The starting design was a 118-residue nanobody directed at the bacterial ribonuclease VapC. All structures and binding effects described here were computed, and none was measured in a laboratory.

Target sequence: MYLVDTNVISEARKGPRANVGVLDFLSEASPGDLYLSVQTIGELRRGVERIRNRGDAPQARLLEDWLDRVLTEYADRILDFDADCAQVWGKLMAPHPQHPIDKQIAAVALIHDLVVVTRNTSDFAGTGVALLDPFQ

Starting nanobody: EVQLVESGGGLVQPGGSLRLSCAASGYTFSLLEFGWYRQAPGKGREFVAAIDSSGNIEYADSVKGRFTISRDNSKNTVYLQMNSLRAEDTAVYYCAAFPPGDALGPYWGQGTQVTVSS

A model of the two together, with the target as the first chain:
């Protein structure tokens, strides 16, 4: 079971032009085994709003429509950041304060026993979370 | 649920032509986007061509002008017309289907062998 990070779900949006390793990962995984964190949803919304704030409303609308489809597709597989996750996050942050959002994602993955699927495995160093880089 | 069956591969001389077919079932064909990919011996799978549900088409630079992707919604089939074939086109060719809302992975066919040899 997998917790899919922002860079992987964003790559998947490219469809046939997406990285083949990402396509192979998505093809091999069962749809019911793929989860998103609320942090990933927030990062996707931030990306949409950055484009809107730069004045590219047509592109922002296209990405917003895509984000709405992601929210619908993953509606029962978006994991909250609750008090149990927050306790784990505090433990991860105490020795190493870098990458606080990635450590929140790691905390969600540790609570739910998930493998984090990401291009940026080094950002999760020292968390003990299982990692998979599909880009290669 | 989507099932893809490629056909039309074979042995052909350089400069020759082949037409690959990809028959799709298990989903509403007109809603699918498709891609063709190829994998030469000892190499990774690479993108060849794609066609979306609206008929928009994209090609890899290495095949542009020689290959043509098309779809026939009445036959639930995607085609790859390959003209002016070269030895470097030798590969197993795979069809992939992409359902709408594609946080889900593509579906792959089993592949069909194309060999370009004199």
């Amino acid at each position: 079971m997998y917790l899919v990070d922002t860079n992987v779900i964003s790559e998947a949006r490219k469809g046939p032009r997406a990285n083949v390793g990402v396509l192979d990962f998505l093809s091999e995984a069962s749809p019911g085994d793929l989860y998103l964190s609320v942090q990933t949803i927030g990062e996707l919304r931030r990306g949409v709003e950055r484009i809107r704030n730069r004045g590219d409303a047509p592109q922002a609308r296209l990405l917003e429509d895509w984000l709405d489809r992601v929210l619908t597709e993953y509606a029962d597989r978006i994991l909250d950041f609750d008090a149990d996750c927050a306790q784990v996050w505090g433990k991860l942050m105490a020795p190493h304060p870098q990458h606080p959002i990635d450590k929140q994602i790691a905390a969600v993955a540790l609570i739910h026993d998930l493998v984090v699927v990401t291009r940026n495995t080094s950002d999760f160093a020292g968390t003990g979370v299982a990692l998979l880089d599909p880009f290669q | 649920e989507v099932q893809l069956v490629e056909s039309g591969g074979g042995l052909v001389q350089p400069g020759g032509s082949l037409r690959l077919s990809c028959a799709a079932s298990g989903y509403t064909f007109s809603l699918l986007e498709f891609g063709w990919y190829r994998q030469a011996p000892g190499k990774g799978r690479e993108f060849v061509a794609a066609i979306d549900s609206s008929g928009n088409i994209e090609y890899a630079d290495s095949v542009k002008g020689r290959f043509t992707i098309s779809r026939d919604n009445s036959k639930n089939t995607v085609y790859l017309q390959m003209n002016s074939l070269r030895a470097e086109d030798t590969a197993v060719y795979y069809c992939a289907a992409f359902p709408p809302g594609d946080a889900l992975g593509p579906y792959w066919g089993q592949g069909t062998q194309v060999t370009v040899s004199s």

Residues are numbered sequentially along each chain, without an antibody numbering scheme. The nanobody gathered Glu33, Tyr37, Phe47, Ala50 and Phe98 around Pro16 in a target loop. Its Glu58 and Arg45 formed salt bridges with target Arg17 and Asp24, respectively, while CDR3 lay against target Leu23, Ser27, Pro31 and Tyr74. Each step was compared with the template, the best design up to that point.

## Step 1: Positions 34, 98, 104 and 105

Mutating the binder's phenylalanine 34 to glutamine, phenylalanine 98 to leucine, leucine 104 to threonine and glycine 105 to methionine gave far lower predicted affinity. No reliable pose emerged. Phe98 had rested on target Gly15, Pro16 and Leu23, and Leu104 on target Pro31, but no single mutation could be blamed.

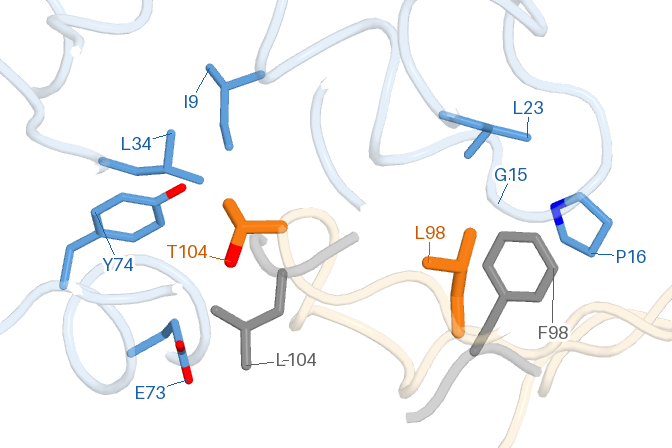
Leucine 104 to threonine and phenylalanine 98 to leucine near target Pro16, Leu23 and Tyr74, with old side chains gray, new ones orange and target residues blue. In every panel, a dashed line is a polar contact in that particular model; only those that persist from model to model count as bonds in the text.

## Step 2: Position 105

Glycine 105 to glutamate was expected to hurt binding severely. Like the glycine, the glutamate only grazed the target, yet CDR3 contacts shifted: binder Leu104 left target Pro31 for Ile9, and binder Pro106 lost its backbone hydrogen bond to target Ser27. The loop may have needed glycine's small size or flexibility.

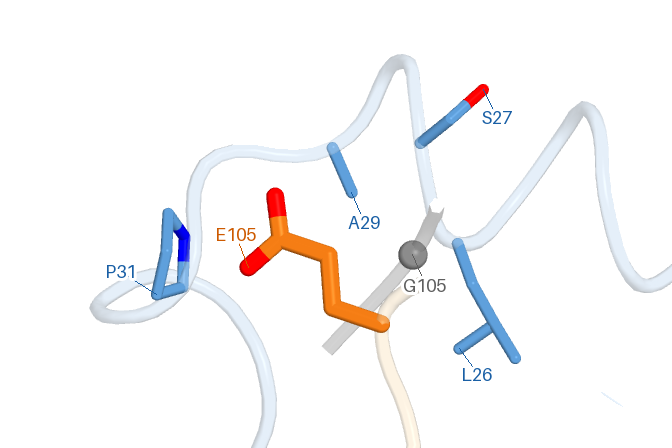
Glycine 105 to glutamate beside target Leu26, Ser27 and Pro31.

## Step 3: Position 98

With phenylalanine 98 to tyrosine, predicted affinity was much lower. The original ring had covered target Gly15, Pro16 and Leu23, whereas the variant could not be placed with confidence. Only a hydroxyl was added, and the contacts did not explain so large an effect.

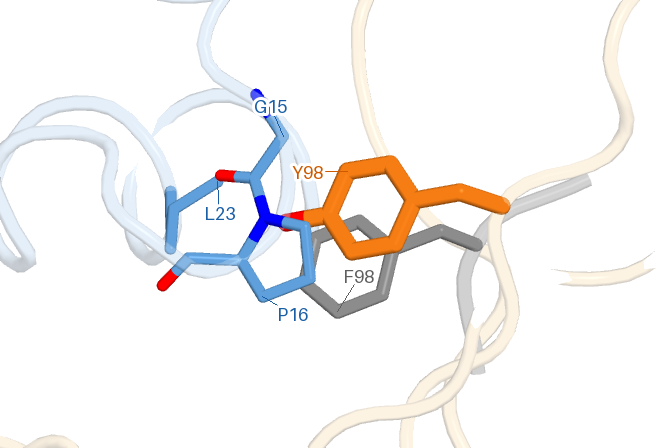
Phenylalanine 98 to tyrosine near target Gly15, Pro16 and Leu23.

## Step 4: Position 98

Phenylalanine 98 to valine lowered predicted affinity sharply and left no dependable pose. Valine is hydrophobic but short, and probably could not span the surface from target Pro16 to Leu23.

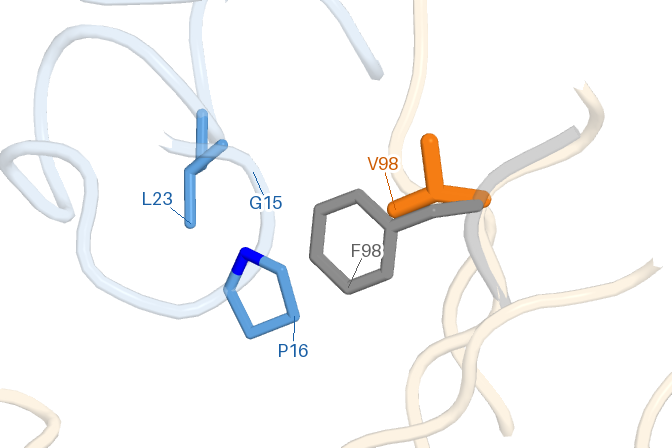
Phenylalanine 98 to valine, overlaid on the template's pose, with target Gly15, Pro16 and Leu23.

## Step 5: Position 98

Changing phenylalanine 98 to lysine was expected to hurt greatly, and the pose was again uncertain. A flexible, charged chain was presumably a poor substitute for a flat ring on this nonpolar patch.

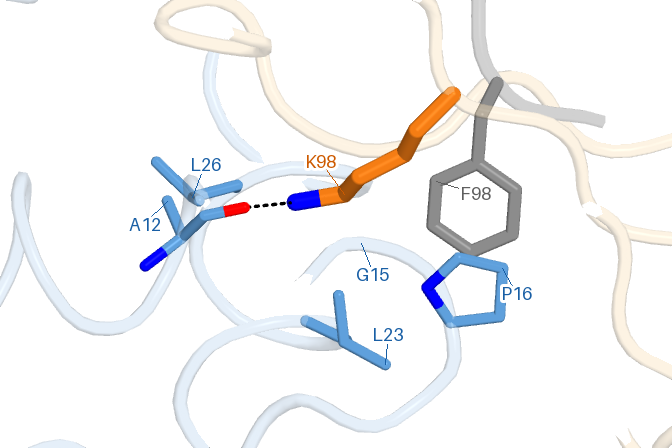
Phenylalanine 98 to lysine near target Gly15, Pro16 and Leu23.

## Step 6: Position 106

Proline 106 to valine gave higher predicted affinity and became the template. Valine kept the contacts with target Leu23 and Ser27 and added Leu26, although the backbone hydrogen bond to Ser27 disappeared. Binder Leu104 moved from target Pro31 to Tyr74, and binder Trp108 reached target Leu23. Broader hydrophobic packing on the helix likely outweighed the lost bond.

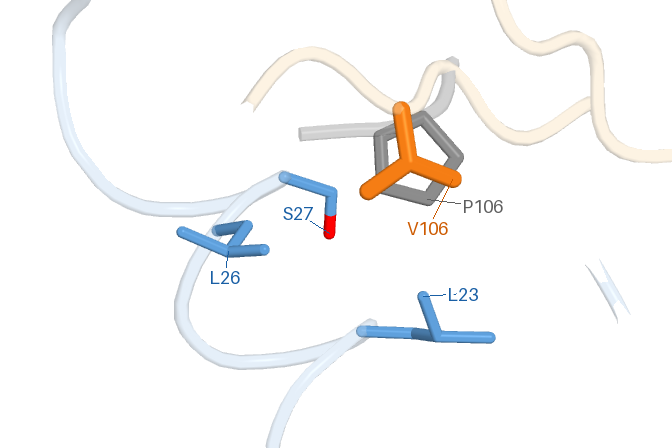
Proline 106 to valine against target Leu23, Leu26 and Ser27.

## Step 7: Position 103

Alanine 103 to proline was expected to help and was carried forward. In the template, alanine had touched target Val70 and made a backbone hydrogen bond to Glu73. Proline gave up that bond but nestled against target Trp66, Arg69, Val70 and Glu73, and binder Asp102 gained contact with target Tyr74. The ring plausibly filled this helical surface better while stiffening CDR3.

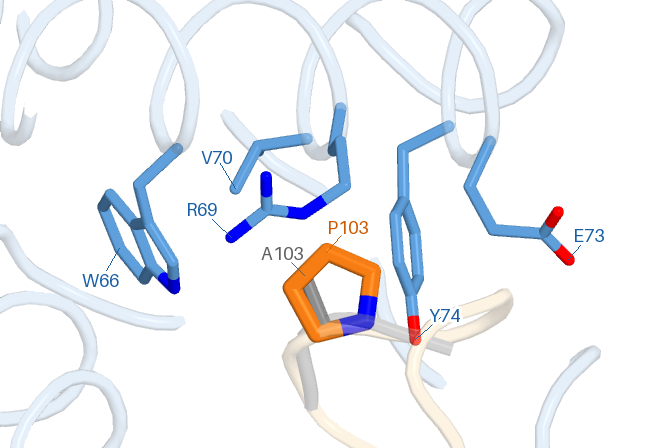
Alanine 103 to proline among target Trp66, Arg69, Val70 and Glu73.

## Step 8: Position 58

Glutamate 58 to aspartate left predicted affinity about the same, so the template was kept. The glutamate by now barely reached target Arg17. Aspartate restored the salt bridge, and binder Tyr59 added a backbone hydrogen bond to the same arginine. Competition from water may have limited their value.

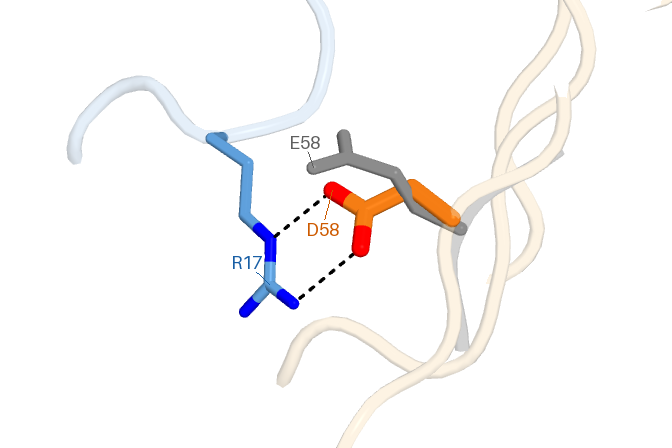
Glutamate 58 to aspartate beside target Arg17.

## Step 9: Position 102

Predicted affinity scarcely moved with aspartate 102 to histidine, which was not adopted. Aspartate had hydrogen-bonded to target Tyr74 but sat near the like-charged Glu73. Histidine removed that repulsion and bonded to Glu73 instead. Lost contacts, including those with target Tyr74 and Leu34, may have offset the benefit.

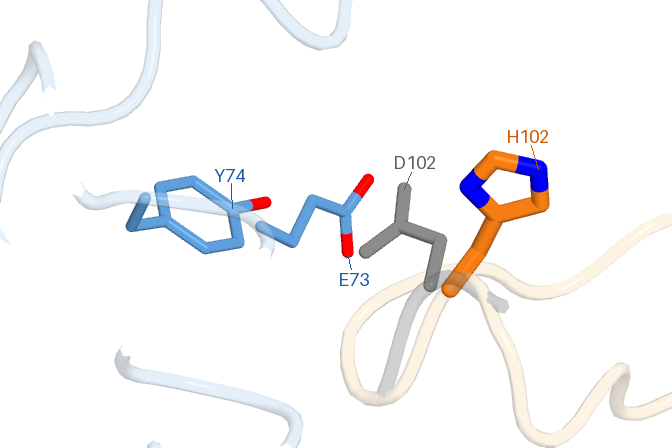
Aspartate 102 to histidine near target Glu73 and Tyr74.

## Step 10: Position 101

Glycine 101 to glutamate was expected neither to help nor to hurt, and was set aside. Glycine had skimmed target Glu73, and glutamate only brushed Arg69 and Glu73, forming no salt bridge. Binder Pro100 gained a backbone hydrogen bond to target Arg69 without evident benefit.

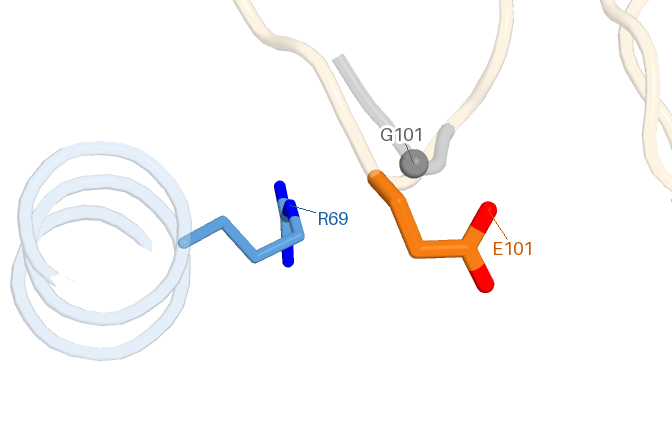
Glycine 101 to glutamate near target Arg69.

## Step 11: Position 33

After glutamate 33 to isoleucine, predicted affinity was essentially unchanged and the template stood. Both side chains leaned on target Pro16, suggesting that this contact did not depend on charge.

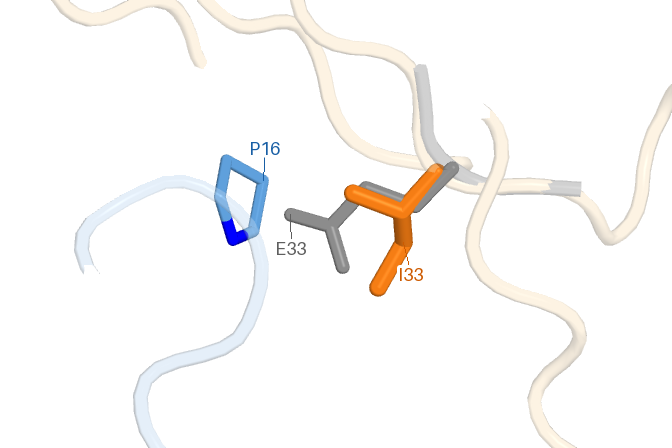
Glutamate 33 to isoleucine against target Pro16.

## Step 12: Positions 33, 98, 100 and 101

Together, glutamate 33 to arginine, phenylalanine 98 to tyrosine, proline 100 to threonine and glycine 101 to serine made little difference to predicted affinity and were not retained. Binder Arg33 held target Pro16 more loosely than glutamate had, and positions 100 and 101 remained peripheral. Tyr98 preserved the phenylalanine's contacts, in contrast to step 3. Tolerance of the hydroxyl therefore seemed to depend on context, whether from Val106 and Pro103 or from the accompanying mutations.

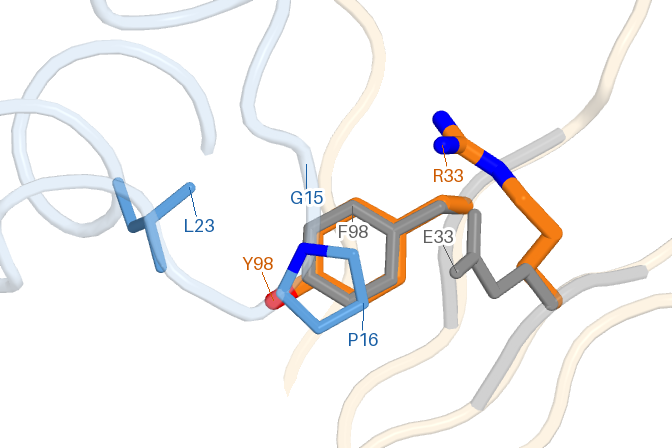
Phenylalanine 98 to tyrosine and glutamate 33 to arginine near target Gly15, Pro16 and Leu23.

## Step 13: Position 98

Phenylalanine 98 to tryptophan resulted in lower predicted affinity. Both rings lay on target Gly15, Pro16 and Leu23, so the contacts offered no explanation. The larger indole may have fitted less comfortably.

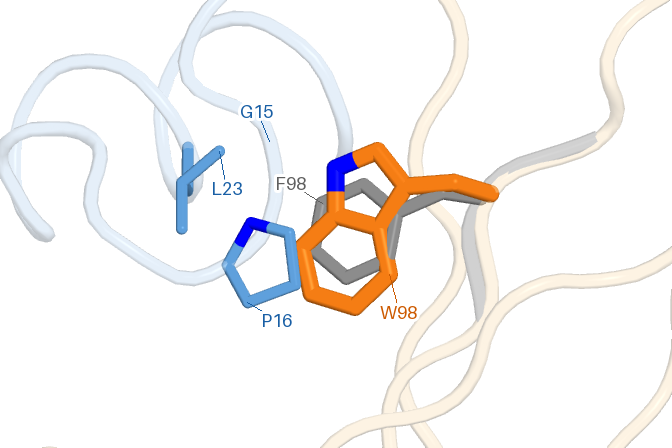
Phenylalanine 98 to tryptophan against target Gly15, Pro16 and Leu23.

## Step 14: Position 33

Glutamate 33 to threonine was neutral for predicted affinity, leaving the template in place. Threonine maintained the contact with target Pro16, consistent with a permissive position.

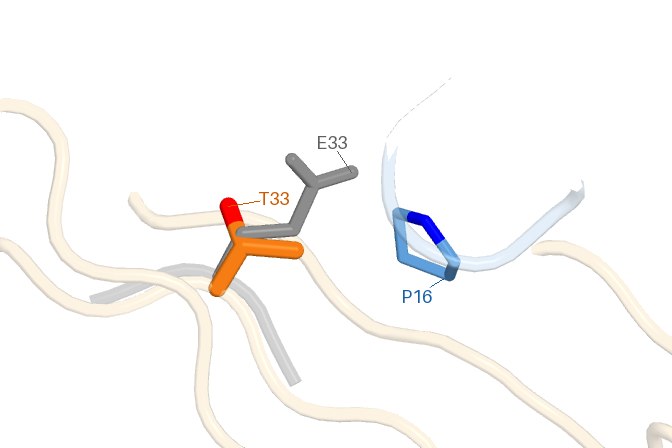
Glutamate 33 to threonine beside target Pro16.

## Step 15: Positions 50, 98, 103 and 104

Combining alanine 50 to tyrosine, phenylalanine 98 to tryptophan, proline 103 to glycine and leucine 104 to phenylalanine was expected to hurt badly. No credible pose was found. The set added bulk at two positions facing target Pro16 and at one facing Ile9, Leu34 and Tyr74, and removed the ring lying against target Trp66 and Val70. Tryptophan alone had been less damaging, so the other mutations probably contributed.

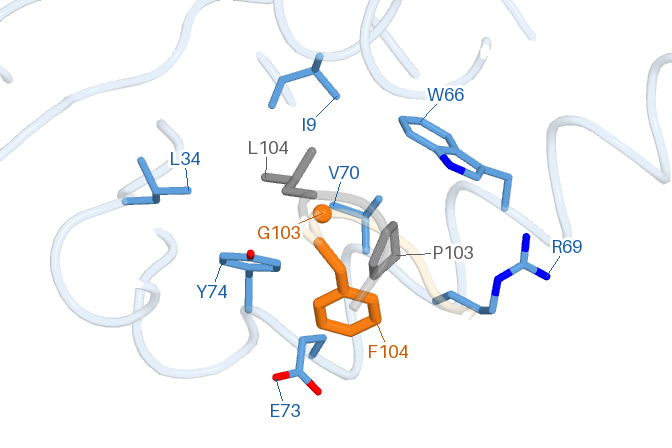
Leucine 104 to phenylalanine and proline 103 to glycine, overlaid on the template's pose, near target Ile9, Trp66, Val70 and Tyr74.

## Step 16: Positions 33, 58, 100 and 102

Predicted affinity was higher with glutamate 33 to isoleucine, glutamate 58 to aspartate, proline 100 to valine and aspartate 102 to histidine, and this variant became the template. Ile33 stayed on target Pro16, Asp58 paired with target Arg17, and His102 replaced repulsion from target Glu73 with a hydrogen bond. Val100, like the proline, hardly met target Arg69. Three of these mutations had been neutral individually and the valine was never tested alone, so the gain could be assigned only to the combination.

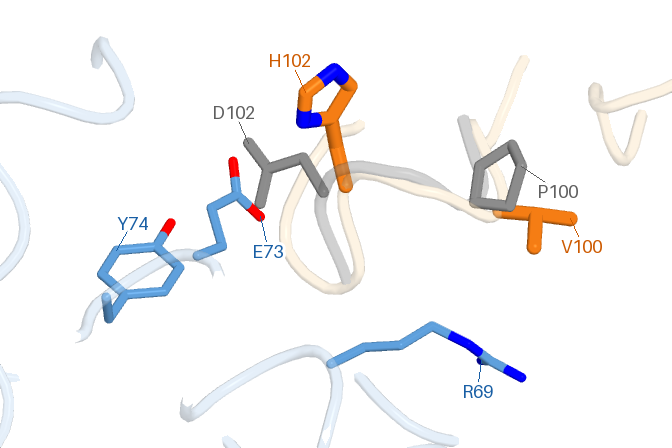
Aspartate 102 to histidine and proline 100 to valine near target Arg69, Glu73 and Tyr74.

## Step 17: Position 104

Leucine 104 to alanine was expected to hurt. Leucine had reached target Ile9 and Tyr74, whereas alanine touched only Leu26. The shorter side chain probably left a hydrophobic recess underfilled.

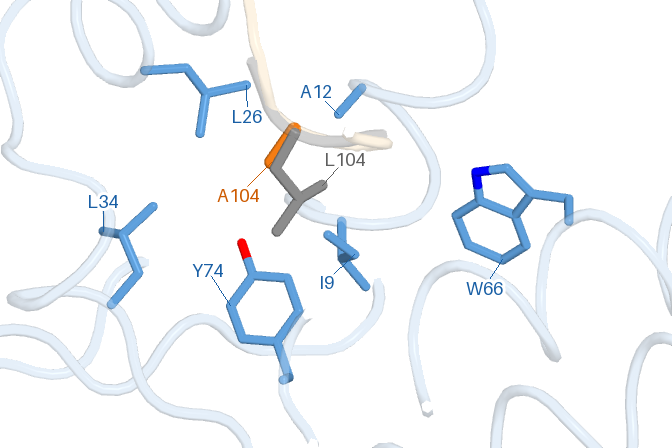
Leucine 104 to alanine among target Ile9, Leu26 and Tyr74.

## Step 18: Position 58

Aspartate 58 to glycine had no appreciable effect on predicted affinity and was not kept. The salt bridge to target Arg17 vanished with no stable contact replacing it, which suggested, as in step 8, that it contributed little.

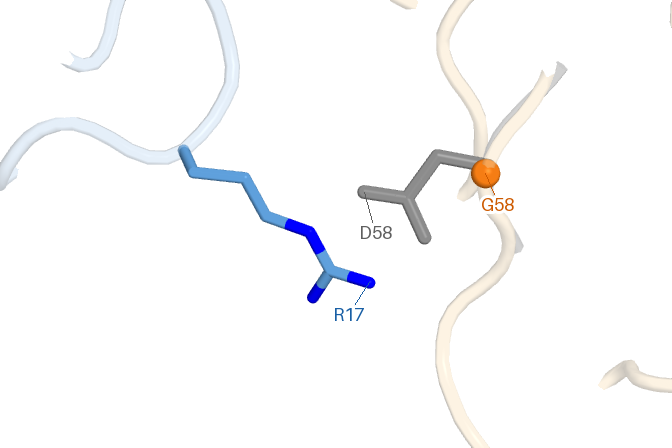
Aspartate 58 to glycine near target Arg17.

## The resulting design

The best design came from step 16 and carried Ile33, Asp58, Val100, His102, Pro103 and Val106. Its modelled interface was confident, and its predicted affinity was far higher than at the start.

Final nanobody: EVQLVESGGGLVQPGGSLRLSCAASGYTFSLLIFGWYRQAPGKGREFVAAIDSSGNIDYADSVKGRFTISRDNSKNTVYLQMNSLRAEDTAVYYCAAFPVGHPLGVYWGQGTQVTVSS

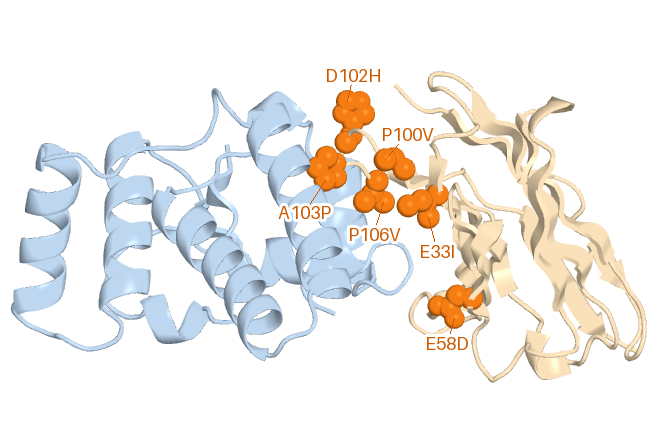
The final complex, with the target pale blue, the binder pale orange and side chains that differ from the start shown as orange spheres.

The predictions favored close nonpolar packing from CDR3. Binder position 98 was best served by phenylalanine over target Gly15, Pro16 and Leu23, with tyrosine tolerated in only one context. Valine at 106 suited target Leu23 and Leu26, proline at 103 suited target Trp66, Arg69 and Val70, and leucine at 104 reached target Ile9 and Tyr74. Binder Tyr37, Arg45, Phe47 and Trp108 supplied framework contacts but were never varied.

Binder positions 33, 58 and 100 to 102 were permissive, and new polar contacts there brought no predicted gain from any single mutation. The predictions argued against valine, lysine or tryptophan at 98, shortening Leu104 to alanine, and replacing Gly105 with glutamate.